# A helical minibinder on a plant armadillo repeat protein

The target was an armadillo repeat-containing protein from flowering plants (Mesangiospermae), or possibly one domain of it: MDNRIVMANLATNPEGRKAIGQEGGIPVLVEVVELGSARRKENAAAALLQLCTNSSRLCHMVLQEGAVPPLVALSQSGTQRAKEKAQTLLSYFRNQRHGNAGRA

The starting design was a minibinder of 81 residues: MSKEDVESLLNLLAAYLEADDGYFGEDVAKAIKKFFKELSNKELDIFIKFLEESAKDENEYTASRAKDMLEVAKKLKEKRN

Folding the sequences together gives this model.
Amino acid sequence: MDNRIVMANLATNPEGRKAIGQEGGIPVLVEVVELGSARRKENAAAALLQLCTNSSRLCHMVLQEGAVPPLVALSQSGTQRAKEKAQTLLSYFRNQRHGNAGRA
Amino acid sequence: MSKEDVESLLNLLAAYLEADDGYFGEDVAKAIKKFFKELSNKELDIFIKFLEESAKDENEYTASRAKDMLEVAKKLKEKRN
């Protein structure tokens, strides 16, 4: 049995990465932002924002999980609170990419 | 995990325990339980201590949610040993 080869292939394949990621807390929340009902999306976005507020590392992990497309969609079509959480998260990702918090 | 990661997870746990609501907790609870698997036993002890205090909360929903999470965290430590 060669699970290391299977895991390596899954890690390089977006679909396989999602399957492995189902074991982590961030993948659970990102999936809900993408596929959940409106209230579940709102709550998952709030949870992701809470994780990102004090930890740039967890924020990077949310980015790596592919959260940007579903957060963009949520920022446009979610409940008002979900839109606010998504917009704040997206701003954190932009600040992380530039490496300069506070630049407006 | 770093200190900042642990603080972020504690804050999320606190928000989950104190949520006044319906379905907020199920997805977030699932995520928190998966995060426990990433914690060292020393880090997990921090959460267990917090959960033990929260299990005594006057709010029945908070206490019940804390007891559920506490059981999961303790079982995880037992499996590692």

All structures described here were computed models, and the outcomes were predictions drawn from them rather than measurements.

The site was mostly helical. Target Gly25, Ile26, Val28, Leu29, Ala47 and Leu51 formed a nonpolar surface, accompanied by polar residues that included Arg40, Asn43, Gln50, Ser55 and Arg57. The binder's first helix laid Ser8 and Leu12 against target Leu51 and brought Asp5 to target Arg57. Its second helix presented Asp27, Val28, Lys30, Ala31, Lys34 and Phe35, while Phe24, in the connecting loop, rested on target Asn43.

## The contact faces of the two helices

The first trial combined M1W, at the binder's N terminus, with D5W in the first helix, and the variant ranked far worse than the starting design. Met1 had made no lasting contact, but Asp5 had formed a hydrogen bond to target Ser55 and a salt bridge with Arg57, and had lain against Leu58. The variant could not be placed reliably on the target. Exchanging that carboxylate for a bulky, neutral ring seemed the likelier cause, although the mutations were not separated.

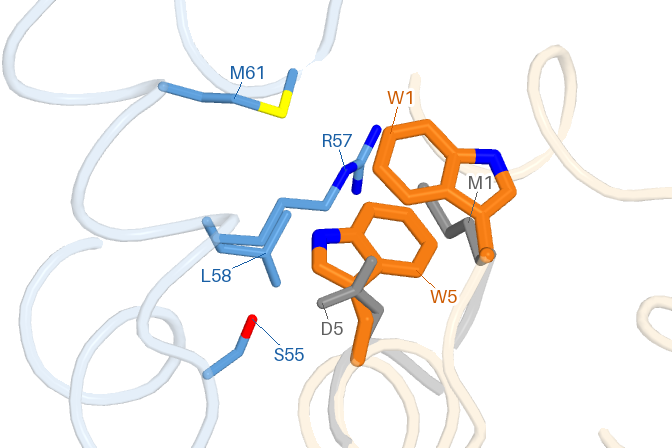
D5W and M1W laid onto the earlier pose, with old side chains in gray, new ones in orange, and target Ser55, Arg57, Leu58 and Met61 in blue. In every panel, a dashed line is a polar contact in that particular model; a bond that most other predictions lack is treated as absent in the text.

With K34L, in the second helix, predicted affinity was much lower. Binder Lys34 had rested against target Gly24 and Val28, and with leucine no dependable binding arrangement emerged. Lysine offers a long, flexible hydrocarbon stem with a charged tip, which a shorter, branched side chain apparently could not replace.

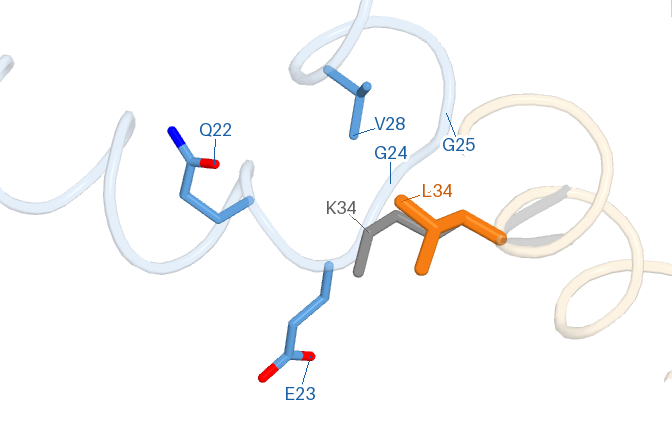
K34L laid onto the earlier pose, beside target Gln22, Gly24 and Val28.

Pairing A31F with F35L, on adjacent turns of the same helix, gave a far poorer predicted binder. Ala31 had fitted against target Gly25, Val28 and Leu29, and Phe35 against target Gly25, Ile26 and Leu51. The variant's position was uncertain. A glycine lets a partner helix approach closely, so a ring at binder position 31 may have held the helices apart, while leucine at 35 may have covered too little.

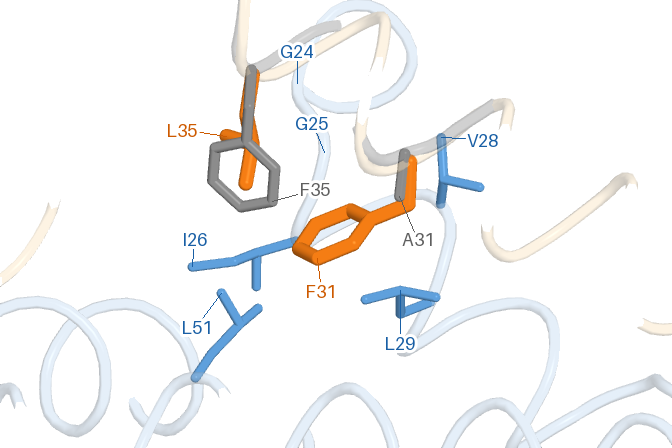
A31F and F35L laid onto the earlier pose, facing target Gly25, Ile26, Leu29 and Leu51.

D27N and F35A together made the design much less likely to bind, by the model. Binder Asp27 had touched target Val32 and formed a salt bridge with Arg40. Asparagine kept its shape but not its charge, and alanine removed the ring that had covered target Ile26 and Leu51. Either loss could have explained why no convincing complex was found.

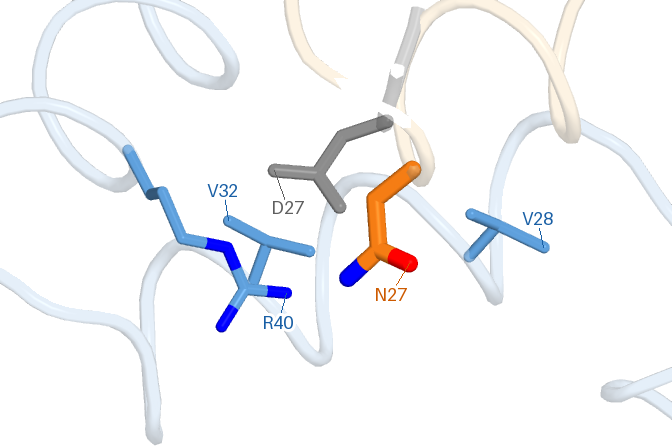
D27N laid onto the earlier pose, near target Val28, Val32 and Arg40.

M1W was next combined with D5V, and the modelled interaction became far weaker. The binder had no well-defined placement. Valine is far smaller than tryptophan, so bulk at position 5 was an unlikely common cause. Neither residue could pair with target Arg57, though both variants also carried Trp1.

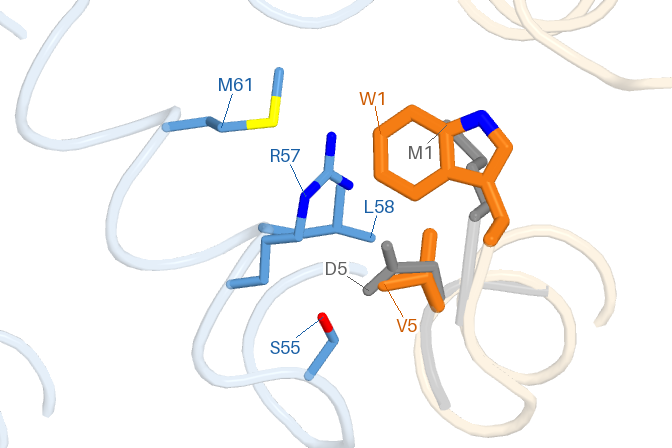
D5V and M1W laid onto the earlier pose, with target Ser55, Arg57 and Leu58.

A trial of E4S in the first helix and K30M in the second left predicted affinity about the same. Binder Glu4 had leaned on target Ser55, whereas serine only grazed Asn54 and Ser55. Methionine likewise just brushed target Val28, where Lys30 had packed. Loosening these contacts appeared to cost little, and the starting design remained the best design so far.

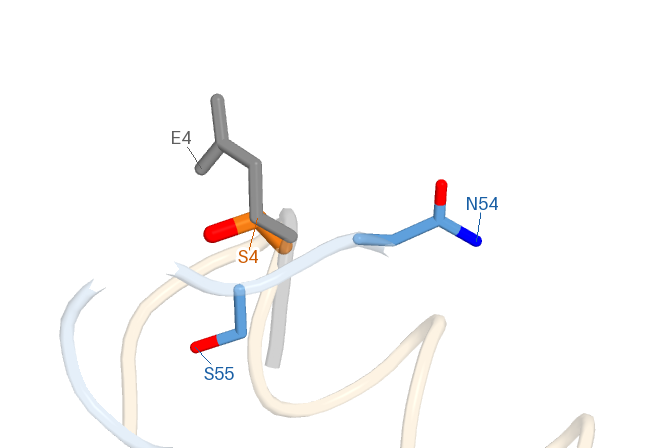
E4S beside target Asn54 and Ser55.

## The junction of the loop and the second helix

F24G and G25M, where the binder's loop entered the second helix, produced a better predicted binder. Phe24 had packed against target Asn43, and the glycine replacing it formed a backbone hydrogen bond to that residue. Binder position 25, previously without a steady contact, now laid its methionine on Asn43 too. Glycine's flexibility may have let the backbone turn toward the amide while methionine took over the packing. Neither mutation was tested alone, and both were carried forward.

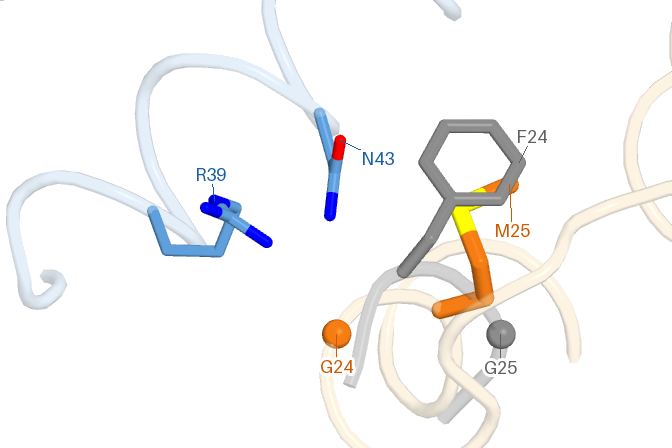
F24G and G25M near target Arg39 and Asn43.

## Polar side chains along the helices

K34L, made on this new background, ranked far worse than the best design so far. Here binder Lys34 had donated a hydrogen bond to the backbone of target Gln22, besides lying over Gly24, Gly25 and Val28. The leucine variant had no reliable pose. Leucine's side chain cannot make that bond, but it had fared as badly when the bond was absent, so lysine's reach or charge probably mattered too.

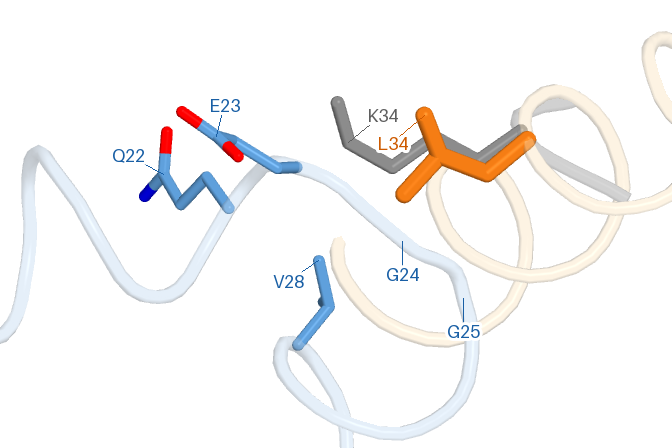
K34L laid onto the earlier pose, with target Gln22, Gly24, Gly25 and Val28.

D5Y, in the first helix, lowered predicted affinity sharply. The aspartate had still engaged target Ser55, Arg57 and Leu58, and with tyrosine the binder could not be positioned with confidence. This trial showed that a mutation at position 5 was enough by itself. Tyrosine can form hydrogen bonds but is large and neutral, which suggested a need for a compact acid.

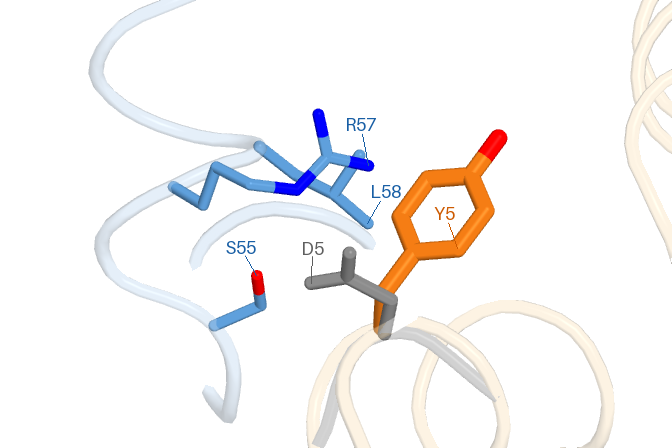
D5Y laid onto the earlier pose, facing target Ser55, Arg57 and Leu58.

The modelled interaction became much weaker with D27P, early in the second helix. Aspartate's salt bridge to target Arg40 and its contact with Val32 disappeared, and proline only skimmed target Glu23 and Val28. The binder shifted, and its Asp5 lost the salt bridge to target Arg57 as well. Proline removes the charge and also constrains the backbone, and either effect might have disturbed this distant contact.

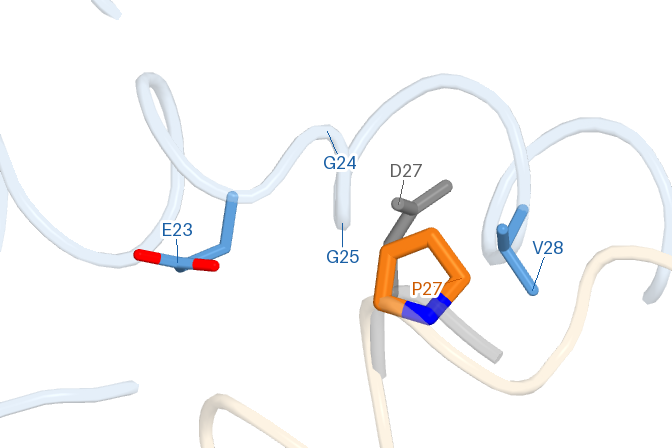
D27P with the old binder laid onto the new pose, near target Glu23, Gly24, Gly25 and Val28.

The first-helix pair S8A and N11Q ranked about level with the best design so far and was not kept. Binder Ser8 had packed on target Leu51 and hydrogen-bonded to its backbone. Alanine gave up the bond but retained the packing and also met target Asn54. Where binder Asn11 had rested on target Gln50, Gln11 made a backbone hydrogen bond to it. The serine hydroxyl seemed dispensable, unless the new contacts offset its loss.

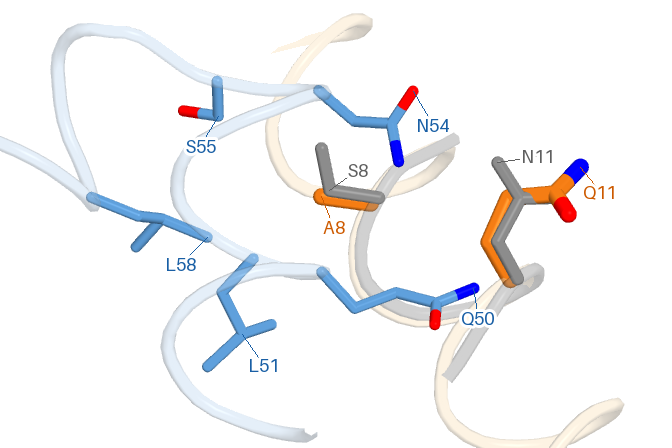
S8A and N11Q beside target Gln50, Leu51 and Asn54.

## Packing positions and their neighbours

S8Q and A31L, one mutation in each helix, made binding far less likely in the model. Binder Ser8 had sat close against target Leu51, and Ala31 against target Gly25 and Leu29. With both side chains enlarged, no trustworthy arrangement was found. Crowding was a plausible explanation, but it could not be assigned to either position.

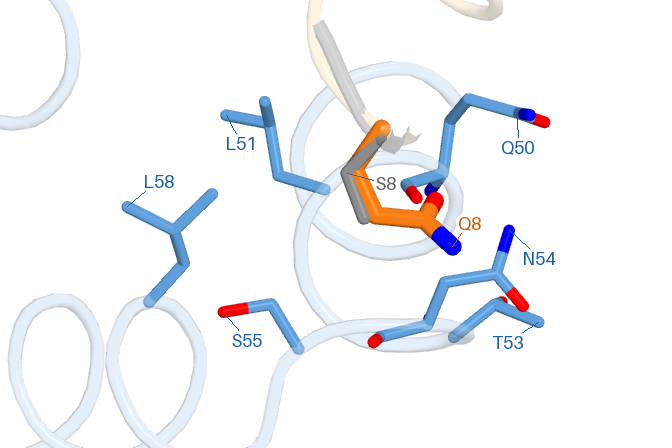
S8Q laid onto the earlier pose, among target Gln50, Leu51, Asn54 and Leu58.

K30I, in the second helix, raised predicted affinity. Binder Lys30 had hydrogen-bonded to target Gln22 and packed on target Val28. Isoleucine kept only the packing, and elsewhere the binder's own Val28 gained a contact with target Asn43. A stiff, branched side chain may have suited the target's valine better than flexible lysine or methionine, the latter having brought no gain alongside E4S. Ile30 joined Gly24 and Met25 in the best design so far.

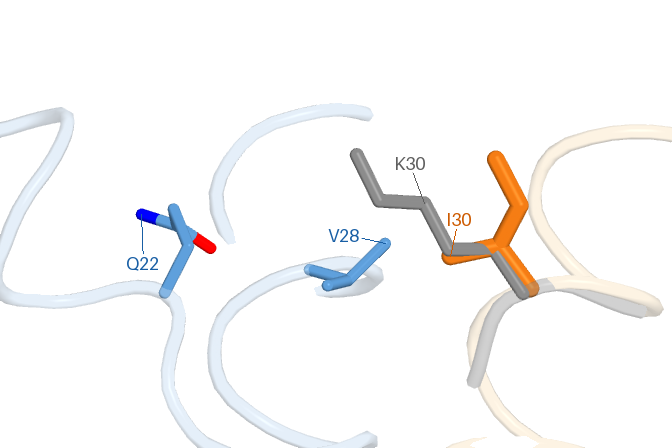
K30I beside target Gln22 and Val28.

G24S in the loop, together with A31M in the second helix, gave a poorer predicted binder. Ser24 kept the backbone hydrogen bond to target Asn43, added a side-chain bond to it and touched Arg39. Met31 retained alanine's contacts with target Gly25 and Leu29 and reached Leu51, while binder Phe35 gained target Leu58. However, binder Asn11 left target Gln50, and binder Val28 left target Asn43 and Ala47. The larger side chains may have made their new contacts at the expense of the overall fit.

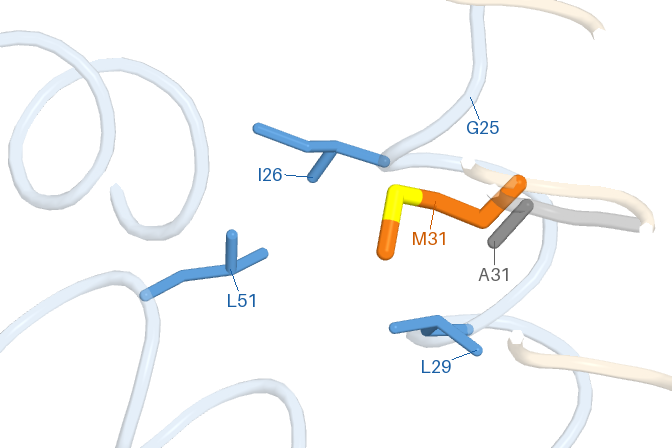
A31M facing target Gly25, Ile26, Leu29 and Leu51.

After N11Q and A15T, in the first helix, the modelled interaction was essentially unchanged. Gln11 replaced asparagine's packing on target Gln50 with a backbone hydrogen bond and also bonded to target Asn54. Thr15 hydrogen-bonded to Gln50, where alanine had made no regular contact, but binder Leu12 lost its packing on that residue. Exposed hydrogen bonds compete with water, which may explain why they added so little. Neither mutation was retained.

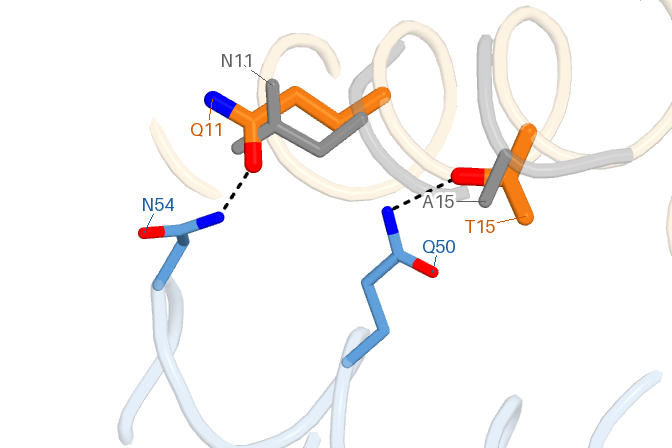
N11Q and A15T near target Gln50 and Asn54.

## The polar rim and the nonpolar centre

The variant carrying D5N in the first helix and V28M in the second ranked far worse. Binder Asp5 had paired with target Arg57, and binder Val28 had fitted against target Asn43 and Ala47. The new complex was too uncertain to interpret. Asparagine is close to aspartate in size but neutral, so the result agreed with a need for charge at position 5, although crowding by methionine could also have contributed.

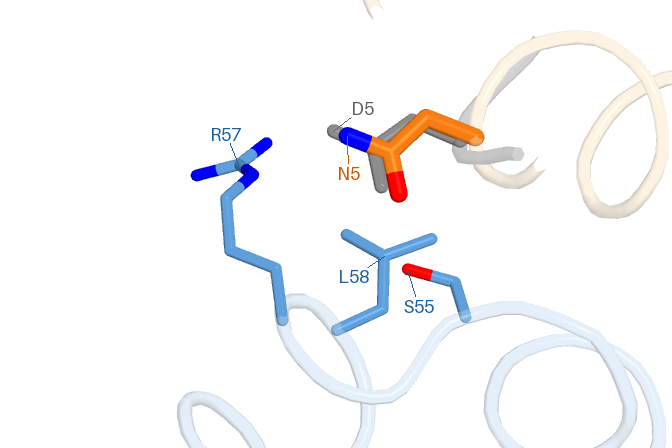
D5N laid onto the earlier pose, beside target Ser55, Arg57 and Leu58.

K34D reversed a charge on the second helix, and predicted affinity fell steeply. Lysine had reached the backbone of target Gln22 and lain across target Gly24 and Val28. The variant adopted a different pose, in which Asp34 hydrogen-bonded to target Asn43. Like leucine, aspartate lacked lysine's length and positive tip, which was probably why neither could stand in for it.

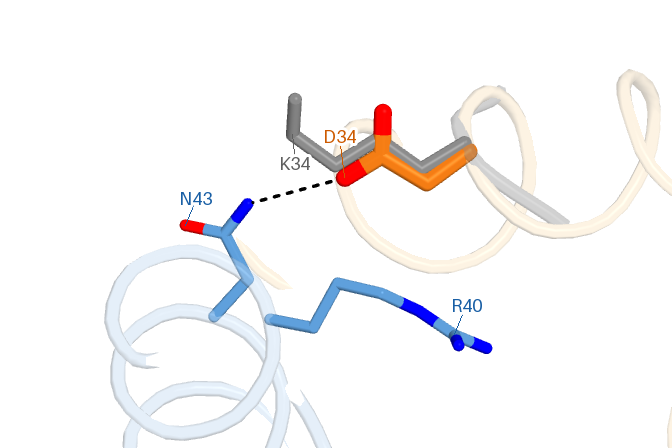
K34D with the old binder laid onto the new pose, near target Arg40 and Asn43.

With the loop mutation Y23L, the design was much less likely to bind, by the model. Binder Tyr23 had packed against target Arg39, and the leucine variant found no secure placement. An aromatic ring offers arginine a flat face that leucine cannot supply. Tyrosine may also have supported the loop's shape, since this contact alone did not clearly explain so large a loss.

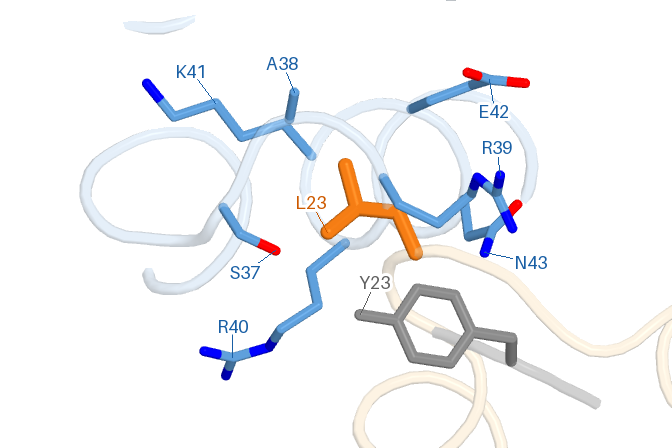
Y23L laid onto the earlier pose, near target Arg39, Arg40 and Asn43.

A31Q with F35V, both in the second helix, yielded a far poorer predicted binder. Ala31 and Phe35 had between them covered target Gly25, Ile26, Leu29 and Leu51, and the variant's position could not be established. Glutamine brought a long polar side chain to a close nonpolar contact, and valine offered much less surface than phenylalanine. Either could have been responsible.

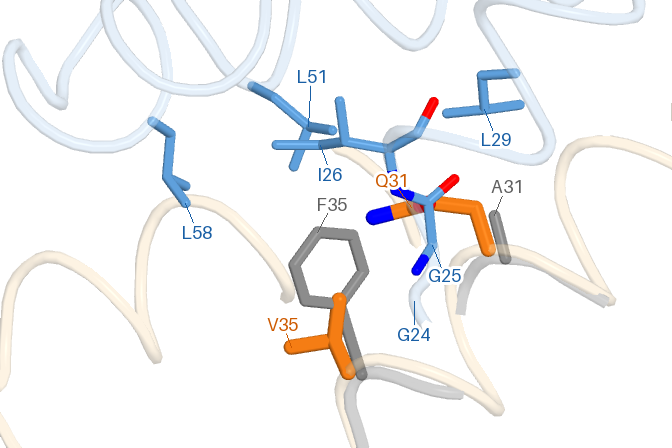
A31Q and F35V laid onto the earlier pose, facing target Gly25, Ile26, Leu29 and Leu51.

## The interface as a whole

The best design overall carried F24G, G25M and K30I: MSKEDVESLLNLLAAYLEADDGYGMEDVAIAIKKFFKELSNKELDIFIKFLEESAKDENEYTASRAKDMLEVAKKLKEKRN

It ranked far better than the starting design, and its interface was predicted with confidence. The binder's loop now engaged target Arg39, through a salt bridge from Asp21 and packing by Tyr23.

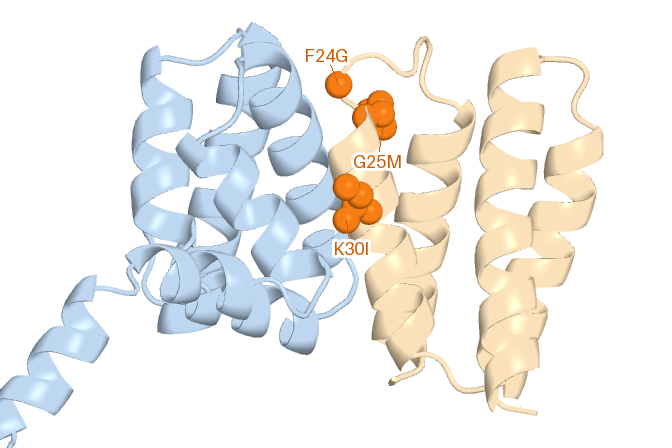
The whole final complex, with the target in pale blue, the binder in pale orange and the side chains that differed from the start as orange spheres.

The predictions favored a binder with well-placed charges around a closely fitted nonpolar centre. They called for aspartate at binder position 5 opposite target Arg57, aspartate at 27 opposite target Arg40, lysine at 34 reaching toward target Gln22, and an aromatic tyrosine at 23 beside target Arg39. A single mutation at any of these positions was enough to lower predicted affinity greatly.

In the centre, the favored binder kept a small residue at 8, alanine at 31 against target Gly25, valine at 28 and the broad ring of Phe35, though this evidence came from paired mutations. Binder Leu12 also packed there but was never varied. The gains came from glycine and methionine together at binder positions 24 and 25, next to target Asn43, and from isoleucine at 30 on target Val28. Binder positions 4, 11 and 15 accepted the polar replacements tried without benefit. The changes to avoid, by these predictions, were removing the charges at 5, 27 or 34, enlarging the close-packed residues at 8, 28 or 31, and replacing the rings at 23 or 35 with smaller aliphatic side chains.